Scientist: The target is RNA 2',3'-cyclic phosphodiesterase from unclassified Anaerolineaceae.

Target sequence: MRTFIAIDFSPQIREKIGEIIEYFKTQTPDYALKWVEPQNLHMTIKFLGEVSEAHLQTIKDLLSDTIKGRSAFEIEVTGLGMYPSAQKPRVIWLGVEGSDPLKDIHKSLDQALQKASIPPDKRGLSPHLTIARVRRNVETLIVQDIGKTLSQFKIDSLGKCTIDKIVLYKSTLTPGGPIYEPLLSIPLDKV

Starting minibinder sequence: GVSLERFIEAGAPFVDDLKEFRAIYEEFPGEISLDEAAEIFEDFVDLGENPDADELAEQFLARLQ

Predicted complex (target, then binder):
């Protein structure tokens, strides 16, 4: 099964992100972008990839041991960016500030999950929240125009969100998009 | 179009368990375009946030051609 470890956002933050997505849809060609559905909004901490059923319980135990005793923390969703660049956008994302605890969790998970043969990430955590992807069948000039259009917008802070749990997700890809199912949800301790 | 056989052959170097990779192709009613195949592969390896997904999809697309 295909899995990743992530955090979720508060309903208030999801609503504000939804408003931004709906506004951006009015400014871009409908056919050119795949927008993240509100229920799928998340921030990935650790990409696991394909995990066998035989290893799943070991991964759950390692995740639980790594997270146990860690405190809840606050993040702030702010700013707009594009990977790899605004000239050739493939991924449209919102920035995430206050992410030092997430970087610490990611580093600890990298170390712990090697016991389950999950390779450590060669890159550190780059905290961001994906809201859209540009489709591959879009003409180069249209892709450039999307990047120029979206770069004109200043996205200020959407507010703060308390992160009080870490979730292991199963991903199932369908023609209609990914379906994310929680396999394990581990609470963080109250501050 | 891209057949199931070509889709699997092109993806095999990048996928540990081909069962799920095969299953997503089989949800489509017939053969798919090169661009559709690359997009499905990209979504498959992305898992919400693989920073290498676009580069891997280019490598996959090159193997189809």
């Amino acid at each position: 099964m295909r899995t990743f470890i992530a955090i979720d956002f508060s309903p208030q933050i999801r609503e504000k992100i939804g408003e931004i997505i709906e506004y951006f849809k009015t400014q871009t060609p409908d056919y050119a972008l795949k927008w993240v559905e509100p229920q799928n909004l998340h921030m990935t901490i650790k990409f696991l990839g394909e995990v066998s059923e035989a290893h799943l319980q070991t991964i759950k135990d390692l995740l639980s041991d790594t997270i146990k005793g860690r405190s809840a923390f606050e993040i702030e969703v702010t700013g707009l960016g594009m990977y790899p660049s605004a000239q050739k956008p493939r991924v449209i994302w919102l920035g995430v500030e206050g992410s030092d605890p997430l970087k610490d969790i990611h580093k600890s998970l990298d170390q712990a999950l090697q016991k389950a043969s999950i390779p450590p990430d060669k890159r550190g955590l780059s905290p961001h929240l994906t809201i859209a992807r540009v489709r591959r069948n879009v003409e180069t000039l249209i892709v450039q125009d999307i990047g120029k259009t979206l770069s004109q917008f200043k996205i200020d802070s959407l507010g703060k969100c308390t992160i009080d749990k870490i979730v292991l997700y199963k991903s199932t890809l369908t023609p209609g998009g990914p379906i994310y199912e929680p396999l394990l949800s581990i609470p963080l301790d109250k501050v | 179009g891209v057949s199931l056989e070509r889709f699997i052959e092109a993806g095999a170097p990048f996928v540990d368990d081909l069962k799920e990779f095969r299953a997503i192709y089989e949800e489509f009613p017939g053969e798919i375009s090169l661009d559709e195949a690359a997009e499905i592969f990209e979504d498959f390896v992305d898992l919400g946030e693989n920073p290498d997904a676009d580069e891997l999809a280019e490598q996959f697309l090159a193997r189809l051609q």

All structures and outcomes here are computed predictions, untested by experiment.

The first variant swaps D to E at position 17, in a binder loop that makes a backbone hydrogen bond to target E50. What happens?

Colleague: It comes out behind the starting design in the prediction. The model cannot place this variant reliably, so there are no contacts to explain why a longer side chain of the same charge hurts. D17 stays.

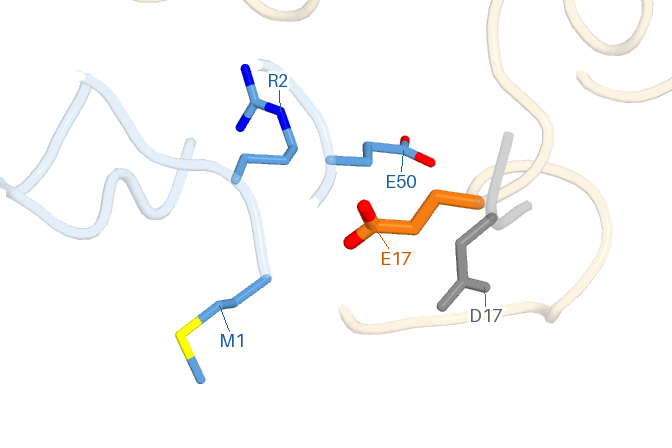
D to E at binder position 17, overlaid on the earlier pose, with the old side chain gray, the new one orange, and target M1, R2 and E50 blue. The close-ups each come from a single predicted structure, whose polar contacts are dashed; the discussion ignores those that don't recur across predictions.

Scientist: What about N to V at position 50 together with A to R at position 57? Binder N50, in a loop, rests against target F47, while A57 in helix 4 grazes target R136.

Colleague: The pair is predicted to be strongly deleterious, and no dependable binding arrangement emerges. Either swap or both could be responsible. The starting design remains the current lead.

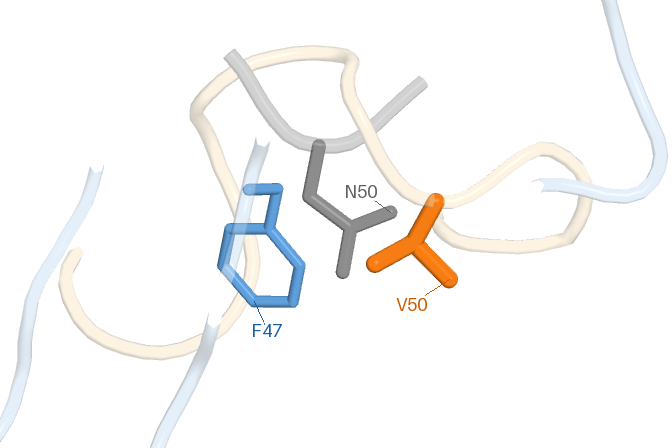
N to V at binder position 50, overlaid on the earlier pose beside target F47.

Scientist: In the binder's helix 2, E27 lies against target P175. How does E to W at position 27 fare?

Colleague: It is predicted to be beneficial and becomes the current lead. W27 spreads across target L173, T174 and P175, and its broad ring probably suits that largely nonpolar patch better than a carboxylate does. Elsewhere, binder E39 gains a hydrogen bond to the backbone of target R136, though binder E20 loses its packing against target R2, and binder I24 against target L173 and T174.

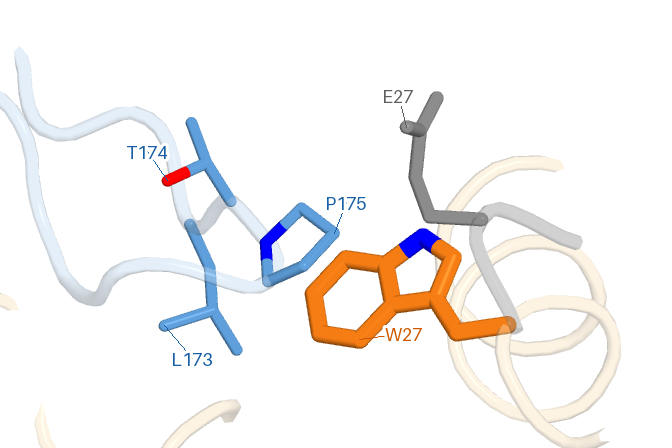
E to W at binder position 27, with target L173, T174 and P175.

Scientist: Binder loop residue P51 has a backbone hydrogen bond to target R123. What does P to H at position 51 do?

Colleague: That variant falls behind in the prediction, so proline stays. H51 only brushes target R123, S126 and H128, without the hydrogen bond, and binder E39 loses its salt bridge to target K34. Proline's rigid ring may help hold the loop in a useful shape.

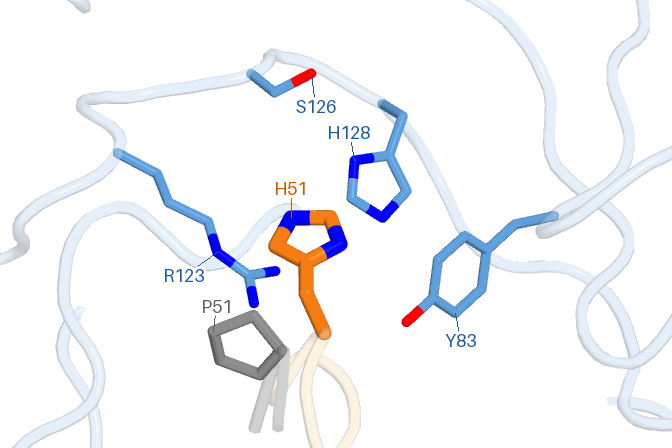
P to H at binder position 51, with target Y83, R123, S126 and H128.

Scientist: Binder E39, in helix 3, forms salt bridges with target K34 and R135, packs against R135 and hydrogen-bonds to the R136 backbone. What about E to I at position 39?

Colleague: The swap is predicted to be deleterious and is dropped. I39 makes only glancing contact with target R135 and N137. Binder D54 gains a backbone hydrogen bond to target R136, while binder G48 loses its own to target H42. The likely problem is that a hydrocarbon side chain cannot pair with the positive charges around it.

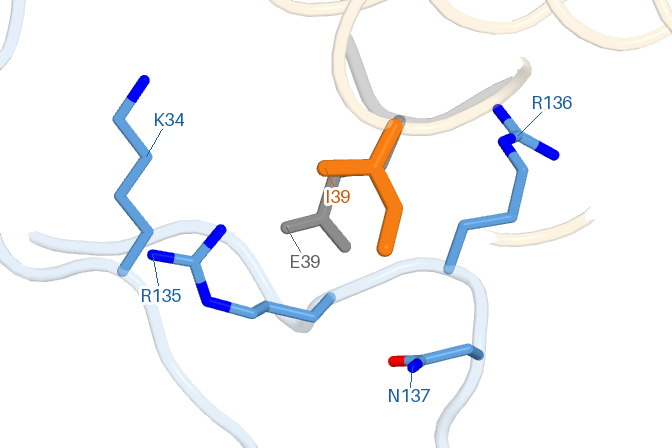
E to I at binder position 39, with target K34, R135, R136 and N137.

Scientist: And I to L at position 24? In the current lead, this helix 2 residue just reaches target L173.

Colleague: That is predicted to be neutral. Leucine touches target L173 just as lightly, so rearranging the branches seems to matter little here. The current lead keeps I24.

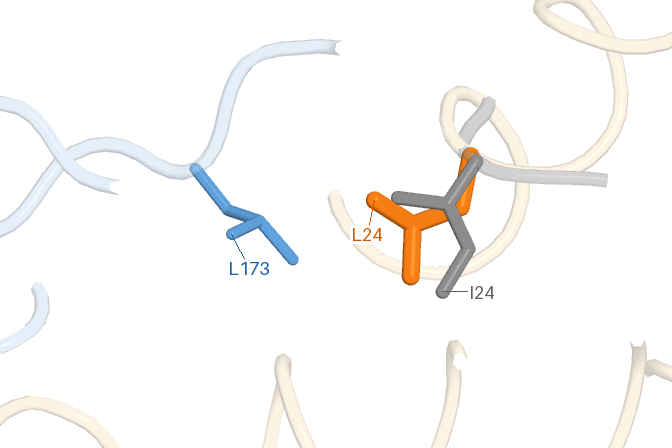
I to L at binder position 24, with target L173.

Scientist: Binder L47 sits in a loop against target R2, F47 and G49. What comes of L to I at position 47?

Colleague: It comes out ahead in the prediction and is carried forward with W27. I47 keeps those contacts and adds target T3. Isoleucine is similarly hydrophobic but branches closer to the backbone, which may fit this surface more closely.

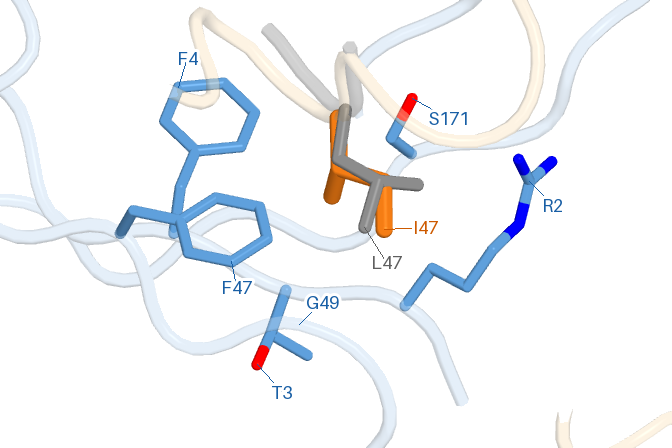
L to I at binder position 47, with target R2, T3, F47 and G49.

Scientist: Next is D to Y at position 43, in helix 3. The binder's aspartate forms a salt bridge with target K34 and leans on target L173.

Colleague: This one lands far behind in the prediction, with no trustworthy placement on the target. Tyrosine removes the negative charge and adds bulk. Either could hurt, but this variant cannot separate them. D43 is retained.

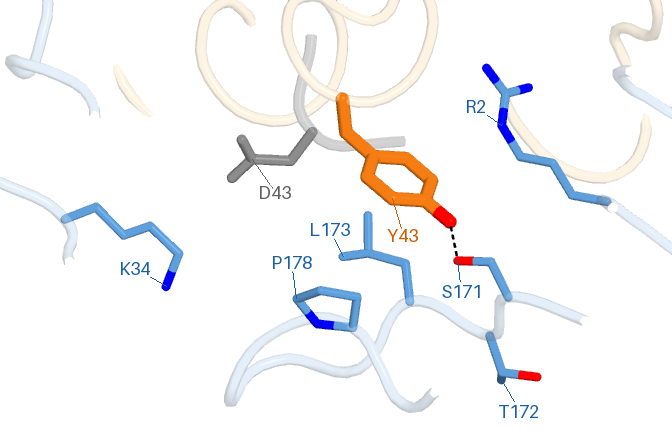
D to Y at binder position 43, with nearby target residues including K34 and L173.

Scientist: Another variant combines D to N at position 16 with V to I at position 45. Binder loop residue D16 packs against target E50, and V45 in helix 3 skims target F47. How does it compare?

Colleague: Together they are predicted to be beneficial, and both enter the current lead. N16 keeps the packing and makes a backbone hydrogen bond to target E50, while I45 still only skims target F47. Removing a negative charge beside a glutamate plausibly eases repulsion, but neither swap appears alone, so neither can take the credit.

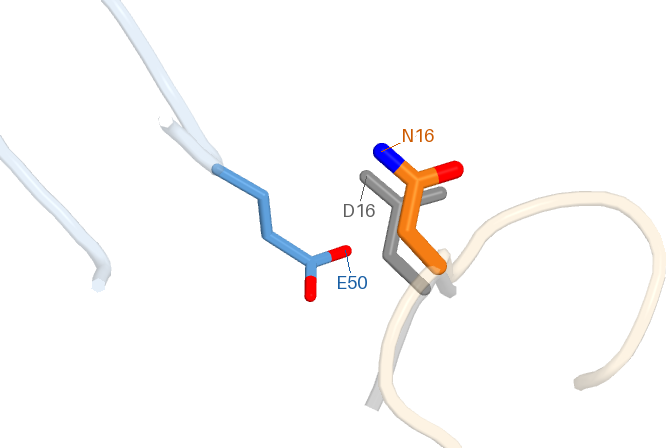
D to N at binder position 16, with target E50.

Scientist: What about K to E at position 19? That lysine, in the binder's helix 2, has no lasting contact with the target.

Colleague: The prediction is neutral, and K19 stays. Glutamate finds no steady partner either, which probably explains why reversing the charge matters so little.

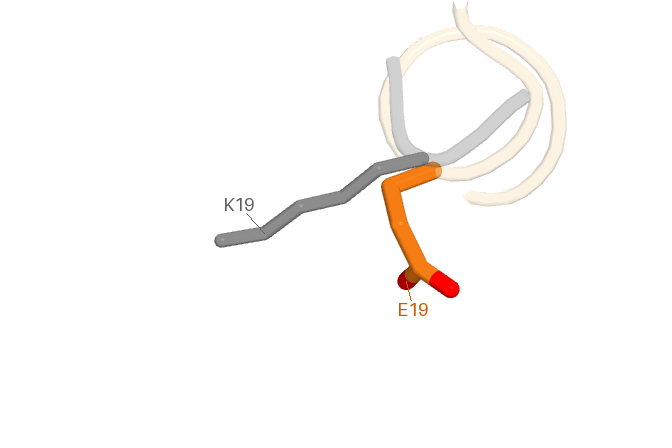
K to E at binder position 19, with no target residue near enough to draw.

Scientist: Binder loop residue G48 makes a backbone hydrogen bond to target H42. What follows from G to E at position 48?

Colleague: It is predicted to be strongly deleterious, so glycine remains. E48 presses against target F4 and F47, and its backbone bonds to target T44 instead of H42. Binder D43 also loses its packing against target L173. Fitting a charged side chain among aromatic rings is probably costly and may shift the loop, despite the added contacts.

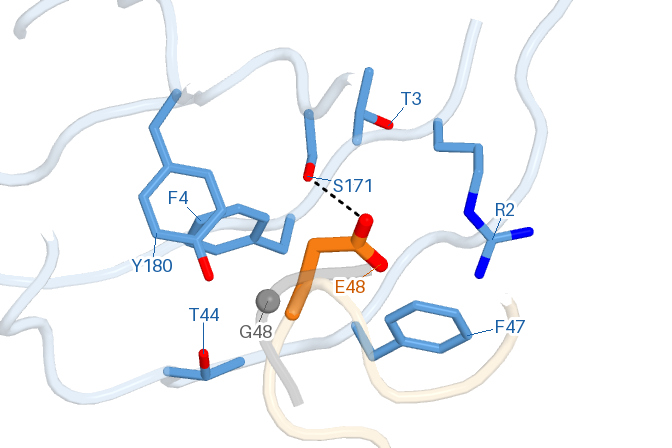
G to E at binder position 48, with target residues including F4, T44 and F47.

Scientist: Back at binder I24, with its light touch on target L173, what does I to V at position 24 give?

Colleague: It comes out level in the prediction and is not adopted. V24 still grazes target L173, and binder N16 gains a hydrogen bond to target E50 without evident benefit. Since isoleucine, leucine and valine fare alike, this position seems peripheral.

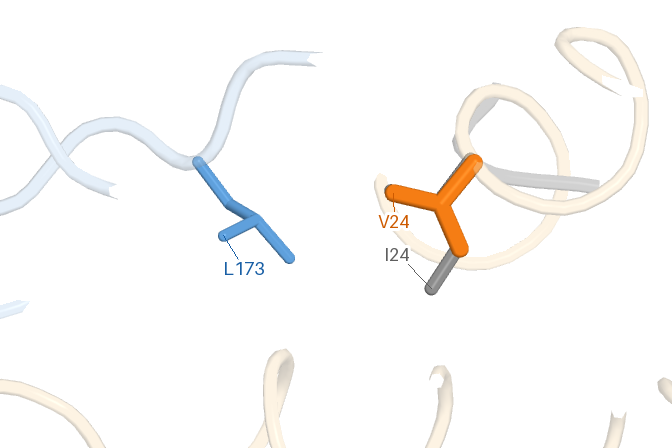
I to V at binder position 24, with target L173.

Scientist: How about D to G at position 43, replacing the aspartate that pairs with target K34 and rests on target L173?

Colleague: The prediction puts it far behind the current lead. Glycine has no salt bridge and hardly reaches target L173, and it may also loosen the helix. With both a large and a tiny uncharged replacement faring badly, the missing carboxylate is the likeliest shared cause. D43 stays.

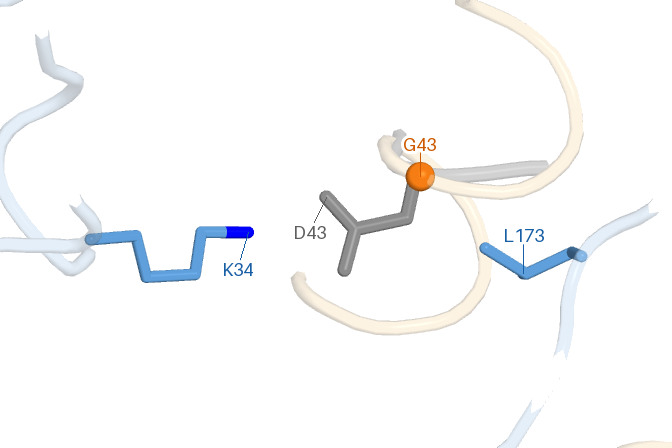
D to G at binder position 43, with target K34 and L173.

Scientist: Binder N50 still lies against target F47. What happens with N to H at position 50?

Colleague: That is predicted to be deleterious and is set aside. H50 also lies against target F47, so the contacts do not explain the drop.

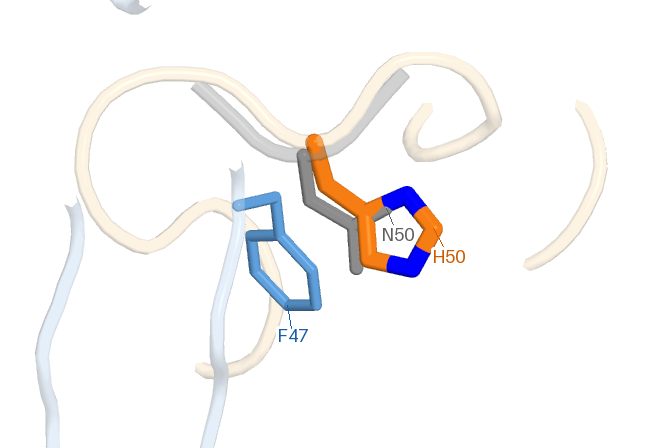
N to H at binder position 50, with target F47.

Scientist: Binder I47 contacts target R2, T3, F47 and G49. What about I to D at position 47?

Colleague: It comes out far behind in the prediction, and I47 is kept. D47 forms a salt bridge with target R2 and still packs against R2 and F47, but loses target T3 and G49. Binder G48 gains a backbone hydrogen bond to target T44, and binder E39 stops packing against target K34. A new charge pair apparently cannot repay the lost hydrophobic fit and the cost of stripping water from a carboxylate.

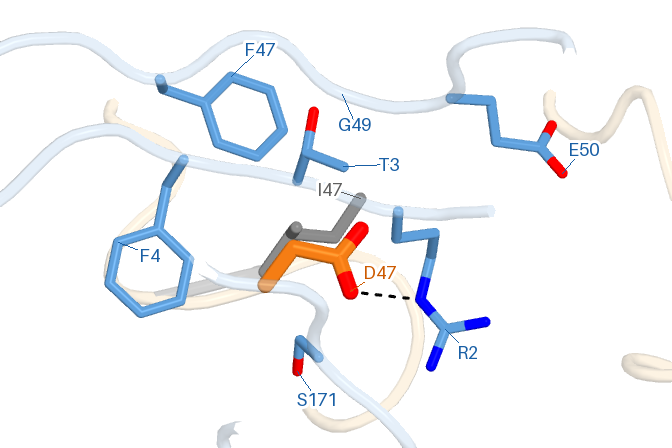
I to D at binder position 47, with target R2, T3, F47 and G49.

Scientist: And N to D at position 50, where the binder's asparagine meets target F47?

Colleague: The swap is predicted to be strongly deleterious. D50 still meets target F47, but its neighbours rearrange. Binder G48 trades its backbone bond to target H42 for one to T44, binder E49 shifts its packing from target H128 to T130, and binder P51 loses its packing against target F47. Asparagine's particular shape and neutral amide may support this loop, which would also fit the histidine and valine variants, although valine came with another swap.

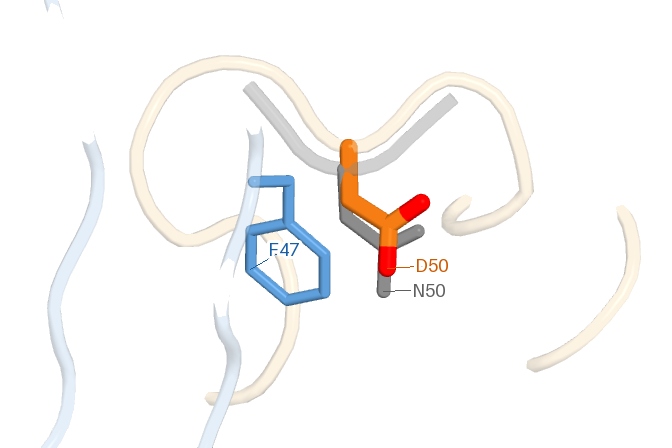
N to D at binder position 50, with target F47.

Scientist: Which design is best overall?

Colleague: The current lead, which comes out far ahead of the start in the prediction and has a confidently modelled interface. It carries D to N at position 16, E to W at position 27, V to I at position 45 and L to I at position 47.

Final sequence: GVSLERFIEAGAPFVNDLKEFRAIYEWFPGEISLDEAAEIFEDFIDIGENPDADELAEQFLARLQ

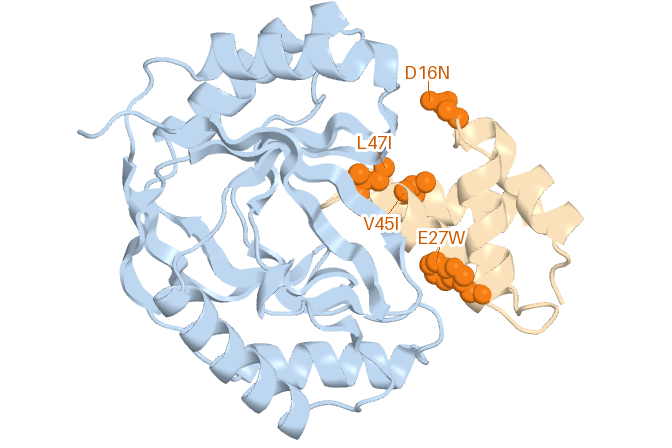
The final complex, with the target pale blue, the binder pale orange and side chains that differ from the start as orange spheres.

Scientist: So what does this target want from a binder?

Colleague: The predictions favor acidic side chains facing its basic surface, especially binder E39 and D43 near target K34, with E39 also reaching R135. Binder E42, D46, D52, D54 and E58 pair with target arginines too, though no swap probes them. For packing, the predictions favor a large aromatic at binder position 27, over target L173 to P175, and a branched hydrophobe, preferably isoleucine, at position 47.

They also favor keeping the binder's loop residues D17, G48, N50 and P51. A neutral N16 beside target E50 is favored in combination with I45, while positions 19 and 24 tolerate the swaps tried. The things to avoid are removing the acids at binder positions 39 and 43 and adding acids at 47, 48 or 50, near target F47. Negative charge is predicted to help at specific sites, and a nearby arginine alone does not make a site suitable.